The target was a putative bacterial gentisate 1,2-dioxygenase with an RmlC-type cupin domain.

Target sequence: MSLFDASFAEEHQEDQQPITRRDGDSSWRFGANMLPVDYEPTRMSSPIFNYPYERSREALEHLKLQGEVDPCHGFKMRYINPIDGGWAMPTISPCLQLLPKGMKTNPYRSTDATVFVVTEGTGRTTIAGNTYEWGPRDIFVVPSWKSVVHEAGTDAVMFSYSDRVCQEKLGLWREDRGNALPL

Starting minibinder sequence: GRVRIIYNPDDGFVMVSFDGDDDDDIHEAVEELIKLAEELKDDGGDDDSVVILLAAAVSVLFLLSS

The two are predicted to dock like this:
Amino acid sequence: MSLFDASFAEEHQEDQQPITRRDGDSSWRFGANMLPVDYEPTRMSSPIFNYPYERSREALEHLKLQGEVDPCHGFKMRYINPIDGGWAMPTISPCLQLLPKGMKTNPYRSTDATVFVVTEGTGRTTIAGNTYEWGPRDIFVVPSWKSVVHEAGTDAVMFSYSDRVCQEKLGLWREDRGNALPL
Amino acid sequence: GRVRIIYNPDDGFVMVSFDGDDDDDIHEAVEELIKLAEELKDDGGDDDSVVILLAAAVSVLFLLSS
């Protein structure tokens, strides 16, 4: 599995033999926005096991062409469970975002500590007055409730994940969107 | 390859940077992050910082190993 592809394992399918031995198993086709007519969800997890990076990356470009930039996030999309439109996993909230070259985000913080993986480009992130420069393959963690500003040196893409979905289910998730900082 | 780890206890920020794609770099990063977390715990450090360091180690192992 390449670093830039996102894959999610279904935890409740520990016995793979019944699924793989049946001719009617079409789980590998769920990514076409179609389900078997008789499909009934048997798990909370997404039936899609792999979200190819190239398709996710194209979705960000499409969003950029048609959408308004989010001043805190750039163009940010979440990976979904196509059955209910929720997060791709019951316990993990994965996202992919594009920061256009030269963008400096408004300050942002949320209660979920977040892991970022830089998949494309270069930039820097400022936390508590400290600035950290990053590039492709770098991994960084923003702690809970720490306000961050990202600045893209080139067009930059970051994969991220956190336990946001868990905090939302418990009613504990909070965020704070700040205003643009003076130049 | 070289692995660089940044941990700032003042703001809790952690970053792992790689110069190469050698499997030894991945294992080195995981070992160093676990070592930092153990040292912080032994010194009576903040539990949130220990969890963040361990999360970074798991992320390095999961996202970069193949």
């Amino acid at each position: 599995m390449s670093l830039f592809d996102a894959s999610f394992a279904e935890e409740h399918q520990e016995d793979q033999q019944p699924i793989t031995r049946r001719d009617g198993d079409s789980s590998w086709r769920f990514g076409a926005n179609m389900l078997p007519v008789d499909y009934e969800p048997t798990r909370m997890s997404s039936p899609i096991f792999n979200y190819p990076y190239e398709r996710s990356r194209e979705a960000l470009e499409h969003l950029k062409l048609q959408g308004e930039v989010d001043p805190c996030h750039g163009f940010k999309m979440r990976y979904i469970n196509p059955i209910d439109g929720g997060w791709a996993m019951p316990t993990i909230s994965p996202c992919l975002q594009l920061l256009p070259k030269g963008m400096k985000t408004n300050p942002y913080r949320s209660t979920d500590a977040t892991v970022f993986v830089v998949t494309e480009g270069t930039g820097r992130t400022t936390i508590a007055g400290n600035t950290y420069e990053w590039g492709p393959r770098d991994i960084f963690v923003v702690p809970s409730w720490k306000s961050v500003v990202h600045e893209a040196g080139t067009d930059a893409v970051m994969f991220s994940y956190s336990d946001r979905v868990c905090q939302e289910k418990l009613g504990l998730w909070r965020e704070d969107r700040g205003n643009a900082l003076p130049l | 390859g070289r692995v660089r780890i940044i941990y700032n206890p003042d703001d809790g920020f952690v970053m792992v940077s790689f110069d190469g794609d050698d499997d030894d770099d991945i294992h080195e990063a995981v070992e160093e992050l676990i070592k930092l977390a153990e040292e912080l715990k032994d010194d009576g450090g903040d539990d949130d910082s220990v969890v963040i360091l361990l999360a970074a180690a798991v992320s390095v192992l999961f996202l970069l190993s193949s």

All structures and effects described here were predicted by computation and assessed at the binding interface; none was measured.

The first candidate carried L63V, in the binder's second helix, where leucine lay against target V117. With L63V applied, predicted binding was maintained. The smaller valine still reached V117, suggesting that the extra length of leucine contributed little. The starting design remained the parent sequence.

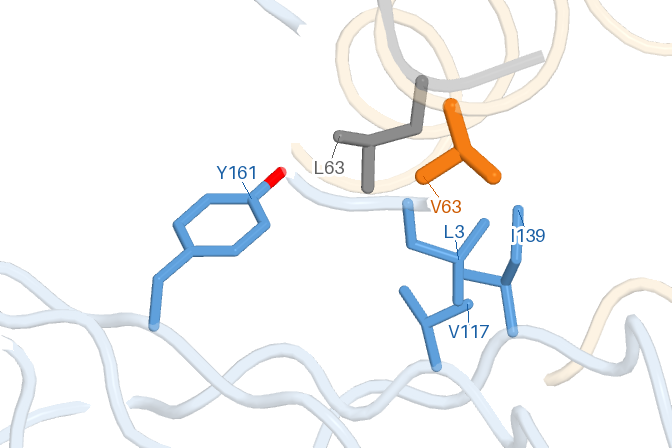
L63V near target L3, V117, I139 and Y161, with the old side chain in gray, the new one in orange and target residues in blue. Here and below, any dashes link polar atoms that lie close in one sampled model; the description keeps to bonds found in a majority of the models.

V16Y altered the binder's second strand, at a valine whose backbone hydrogen-bonded to that of target I139. There was reason to expect far weaker binding from this mutation, and it was dropped. The binder could no longer be placed reliably, perhaps because a large ring did not fit where the two strands paired.

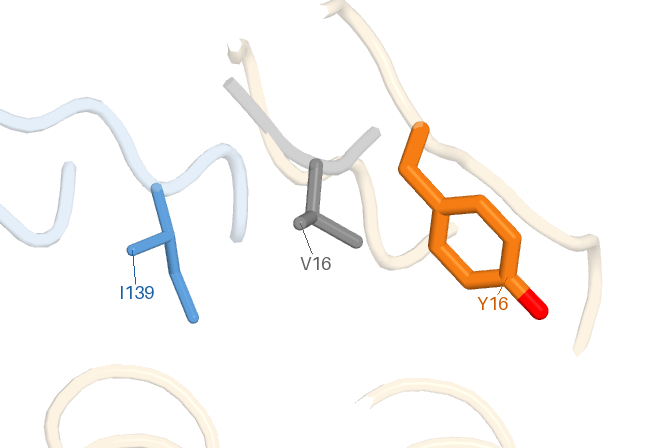
V16Y beside target I139.

L63F returned to the binder leucine facing target V117. In the computed evaluation, it helped binding. Phenylalanine kept V117 and also reached target F159 and Y161, probably covering a hydrophobic patch that leucine and valine were too small to span. This candidate became the parent sequence.

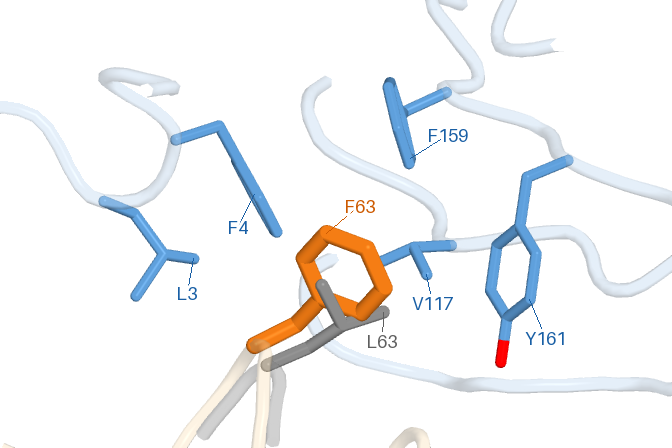
L63F among target L3, F4, V117, F159 and Y161.

F13L+A56M changed a second-strand phenylalanine resting on target I127, Y132 and F140, and a second-helix alanine that only grazed target V141. With this pair, the target was predicted to be held more weakly. Binder M56 reached I139, F140 and V141, but L13 lost F140, and the binder's I52 and S59 lost contact with target P143 and I139, respectively. Either a smaller residue at 13 or crowding at 56 could have been responsible, and neither mutation was kept.

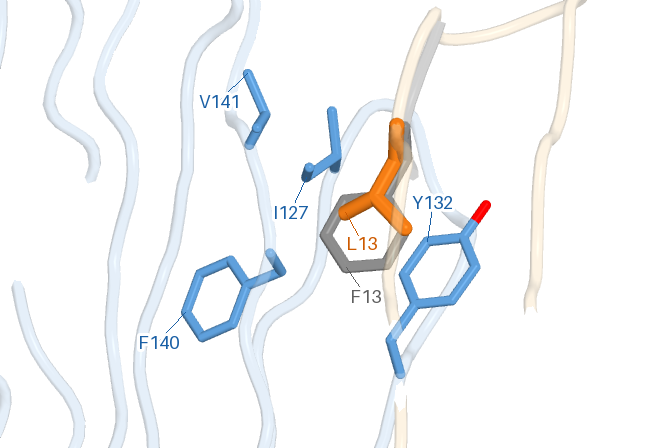
F13L with target I127, Y132, F140 and V141.

The binder was next altered by D11F+V16K. Its loop residue D11 had touched target I127 and hydrogen-bonded to N130 and Y132, while V16 paired with target I139. The modelled grip was greatly loosened, and the pair was discarded. No dependable binding mode emerged. The loop had lost its polar side chain and the strand had gained a charge beside a hydrophobic residue, but these effects could not be separated.

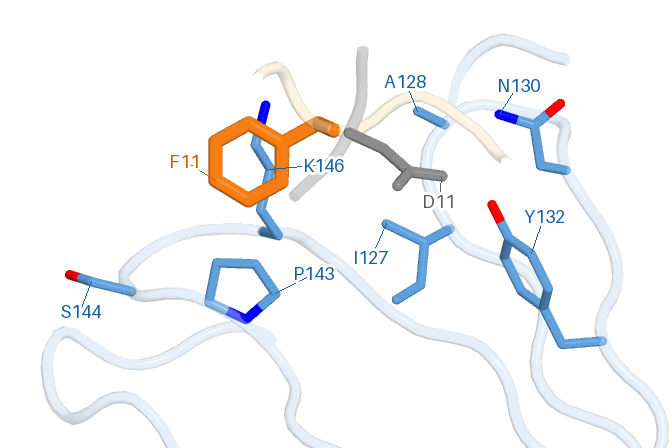
D11F, laid onto the earlier design's pose, near target I127, N130, Y132 and K146.

I52V shortened a second-helix residue that contacted target V141 and P143. Predicted binding was flat. Valine preserved both contacts, so the missing methyl group appeared dispensable, although binder V60 lost touch with target I139. The parent sequence was unchanged.

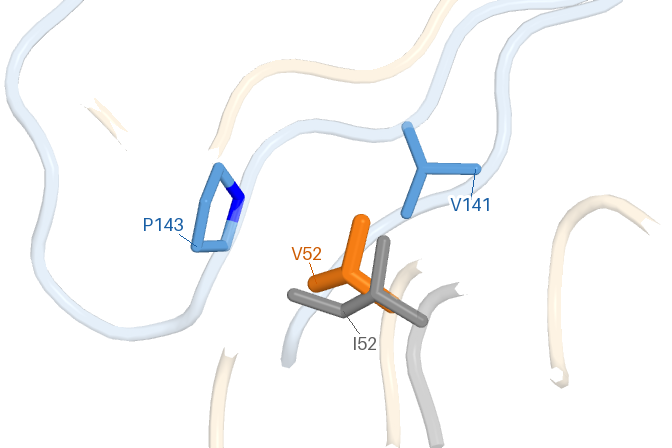
I52V beside target V141 and P143.

V14F enlarged a second-strand residue that shared a backbone hydrogen bond with target V141. With V14F applied, computed binding was reduced, and valine was retained. The hydrogen bond survived and the ring added contact with V141, so the contacts did not explain the decline.

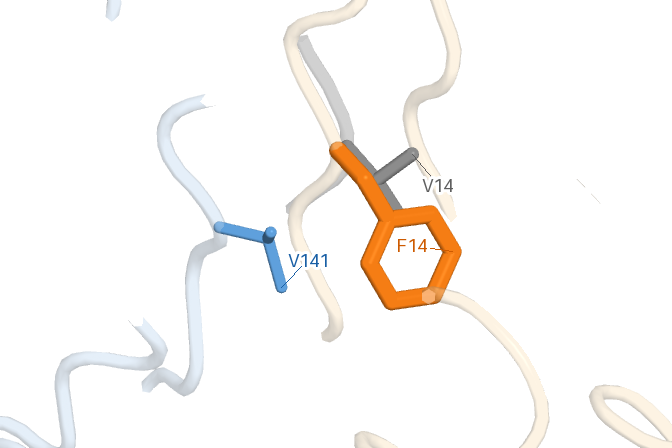
V14F beside target V141.

D21G removed a binder loop aspartate that formed a salt bridge with target R137. Binding was expected to be neither stronger nor weaker. Glycine scarcely reached R137, and binder G20 lost its backbone hydrogen bond to that residue, while binder F18 gained one to target D138. The salt bridge may have been worth little, or the new bond may have compensated. The mutation was not carried forward.

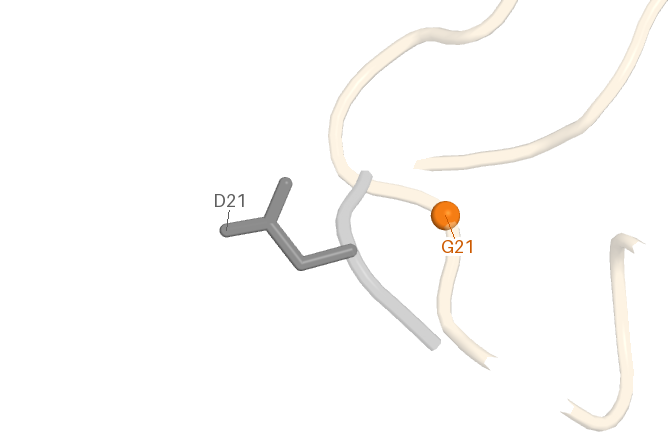
D21G, with the old binder laid onto the new pose and no target residue close enough to be drawn.

D11T replaced the binder aspartate that touched target I127 and hydrogen-bonded to N130 and Y132. It neither helped nor hurt predicted binding. Threonine gave up those interactions and only brushed target A128, P143 and K146, and binder M15 lost contact with target W134. The aspartate's hydrogen bonds therefore seemed inessential, though D11 stayed in the parent sequence.

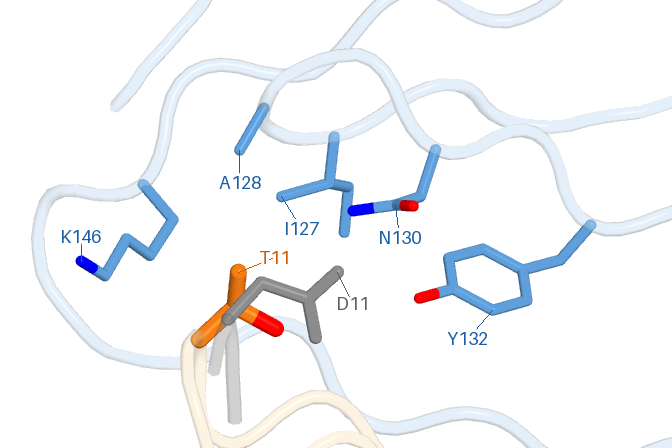
D11T near target I127, A128, N130, Y132 and K146.

F13Y added a hydroxyl to the binder ring seated on target I127, Y132 and F140. The prediction was that the target would be held more weakly, and the mutation was set aside. Tyrosine kept all three contacts, while binder V60 lost target I139. A polar group in this largely hydrophobic pocket may have been poorly accommodated.

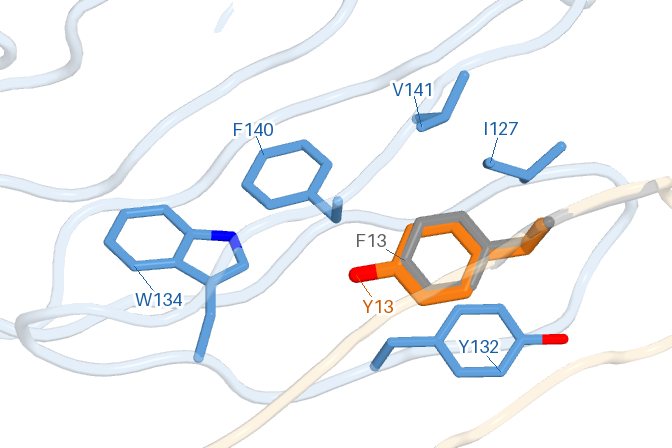
F13Y among target I127, Y132, W134, F140 and V141.

F13W put a larger ring into the same pocket of target I127, Y132 and F140. The binder's computed grip was severely loosened, and phenylalanine was kept. The complex could not be modelled with confidence. Together with the tyrosine result, this suggested that the pocket had little room beyond a phenyl ring.

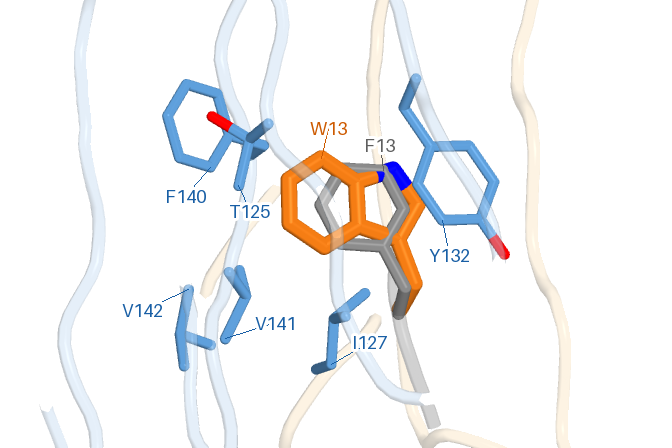
F13W near target T125, I127, Y132 and F140.

D11W+F63L changed the binder aspartate beside target I127, N130 and Y132, and the phenylalanine covering target V117, F159 and Y161. Predicted binding was sharply down, and the candidate was rejected. Its position on the target was left uncertain. Because the starting design had docked with L63, the likelier cause was tryptophan, which may have been too bulky for a loop site that accepted aspartate and threonine.

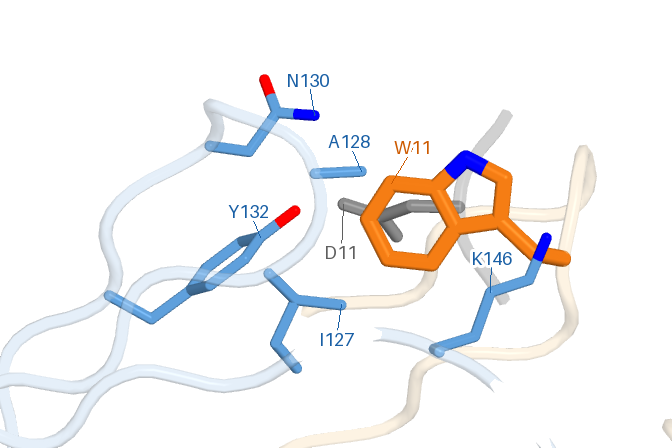
D11W near target I127, A128, N130, Y132 and K146.

I52N introduced a polar amide where the binder's isoleucine met target V141 and P143. With I52N applied, predicted binding was greatly enhanced. Asparagine kept V141 but not P143; binder V14 gained contact with V141, and binder M15 lost target W134. These shifts did not account for so large an effect, although the neutral valine result suggested that shortening alone was insufficient. This candidate became the parent sequence.

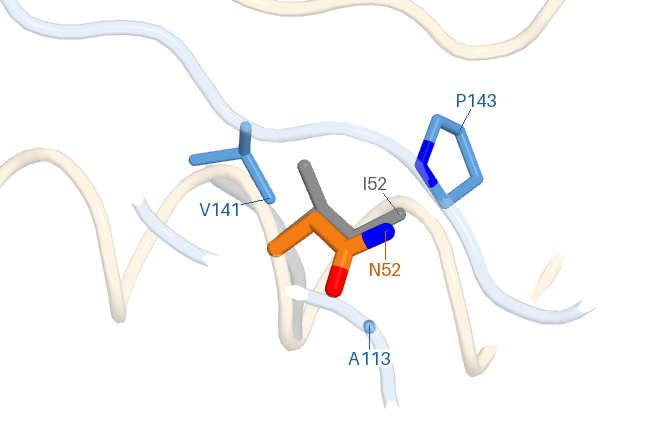
I52N with target A113, V141 and P143.

V51R+L64Y changed two residues of the binder's second helix: V51 had no persistent target contact, and L64 lay against target R137 and I139. There was reason to expect stronger binding from the pair. Y64 kept both contacts and added a hydrogen bond to the R137 backbone, while R51 still had no stable partner. Binder V60 lost target I139, and binder F63 lost target Y161. The new hydrogen bond was a plausible source of the gain, but neither mutation was tested alone. Both entered the parent sequence.

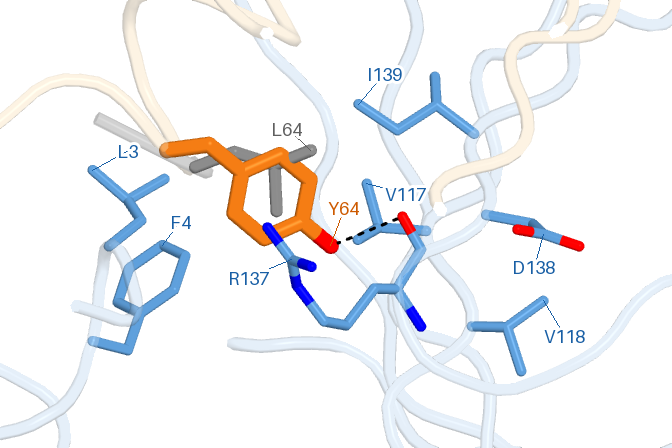
L64Y near target L3, F4, R137, D138 and I139.

A55M lengthened a second-helix alanine that lay just within reach of target V115 and Y161. Computed binding was neither helped nor hurt. Methionine settled against V115, but the contact may have been too slight to offset restraining a flexible side chain. Alanine was retained.

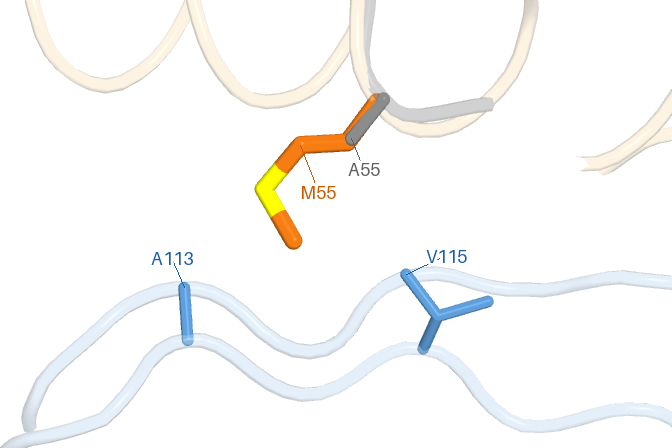
A55M beside target A113 and V115.

V14F+F63M changed the binder valine that touched and hydrogen-bonded to target V141, and the phenylalanine resting on target V117 and F159. The target was predicted to be held far more weakly, and the pair was dropped. F14 preserved the V141 interactions and binder V60 regained target I139, but M63 reached only V117. V14F had been unfavorable in an earlier parent sequence, and losing F159 may have added to that cost.

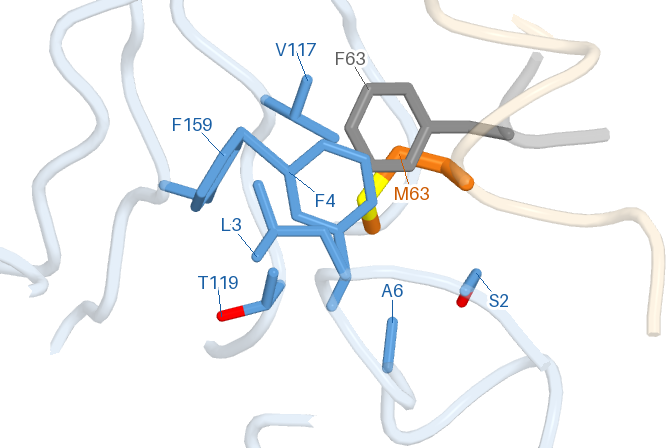
F63M near target L3, F4, V117 and F159.

The best design overall carried V51R+I52N+L63F+L64Y. It had a confidently modelled interface and was predicted to bind far better than the starting design.

Final sequence: GRVRIIYNPDDGFVMVSFDGDDDDDIHEAVEELIKLAEELKDDGGDDDSVRNLLAAAVSVLFFYSS

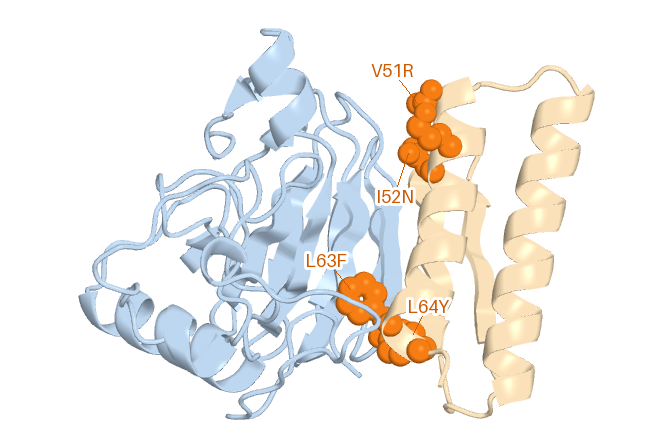
The final complex, with the target in pale blue, the binder in pale orange and side chains that differ from the start as orange spheres.

Against this target, the predictions favored a binder strand paired with target I139 and V141 through positions 16 and 14. Valine suited both; aromatic replacements were unfavorable, as was the candidate with lysine at 16. Position 13 was best served by phenylalanine against target I127, Y132 and F140, with tyrosine and especially tryptophan to be avoided. Loop position 11 accepted small polar residues, whereas both candidates with an aromatic there fared very poorly. Binder I6 and N8 at target Y132, S17 at D138 and S59 at Y161 also contributed contacts, but were never varied.

On the binder helix, the predictions favored asparagine over isoleucine or valine at 52, beside target V141, and phenylalanine over aliphatic residues at 63, spanning target V117 and F159. Tyrosine at 64, hydrogen-bonded to the backbone of target R137, was favored in combination with arginine at 51. Added contact was not enough in itself: methionine at 55 brought no predicted gain, and phenylalanine at 14 brought a loss.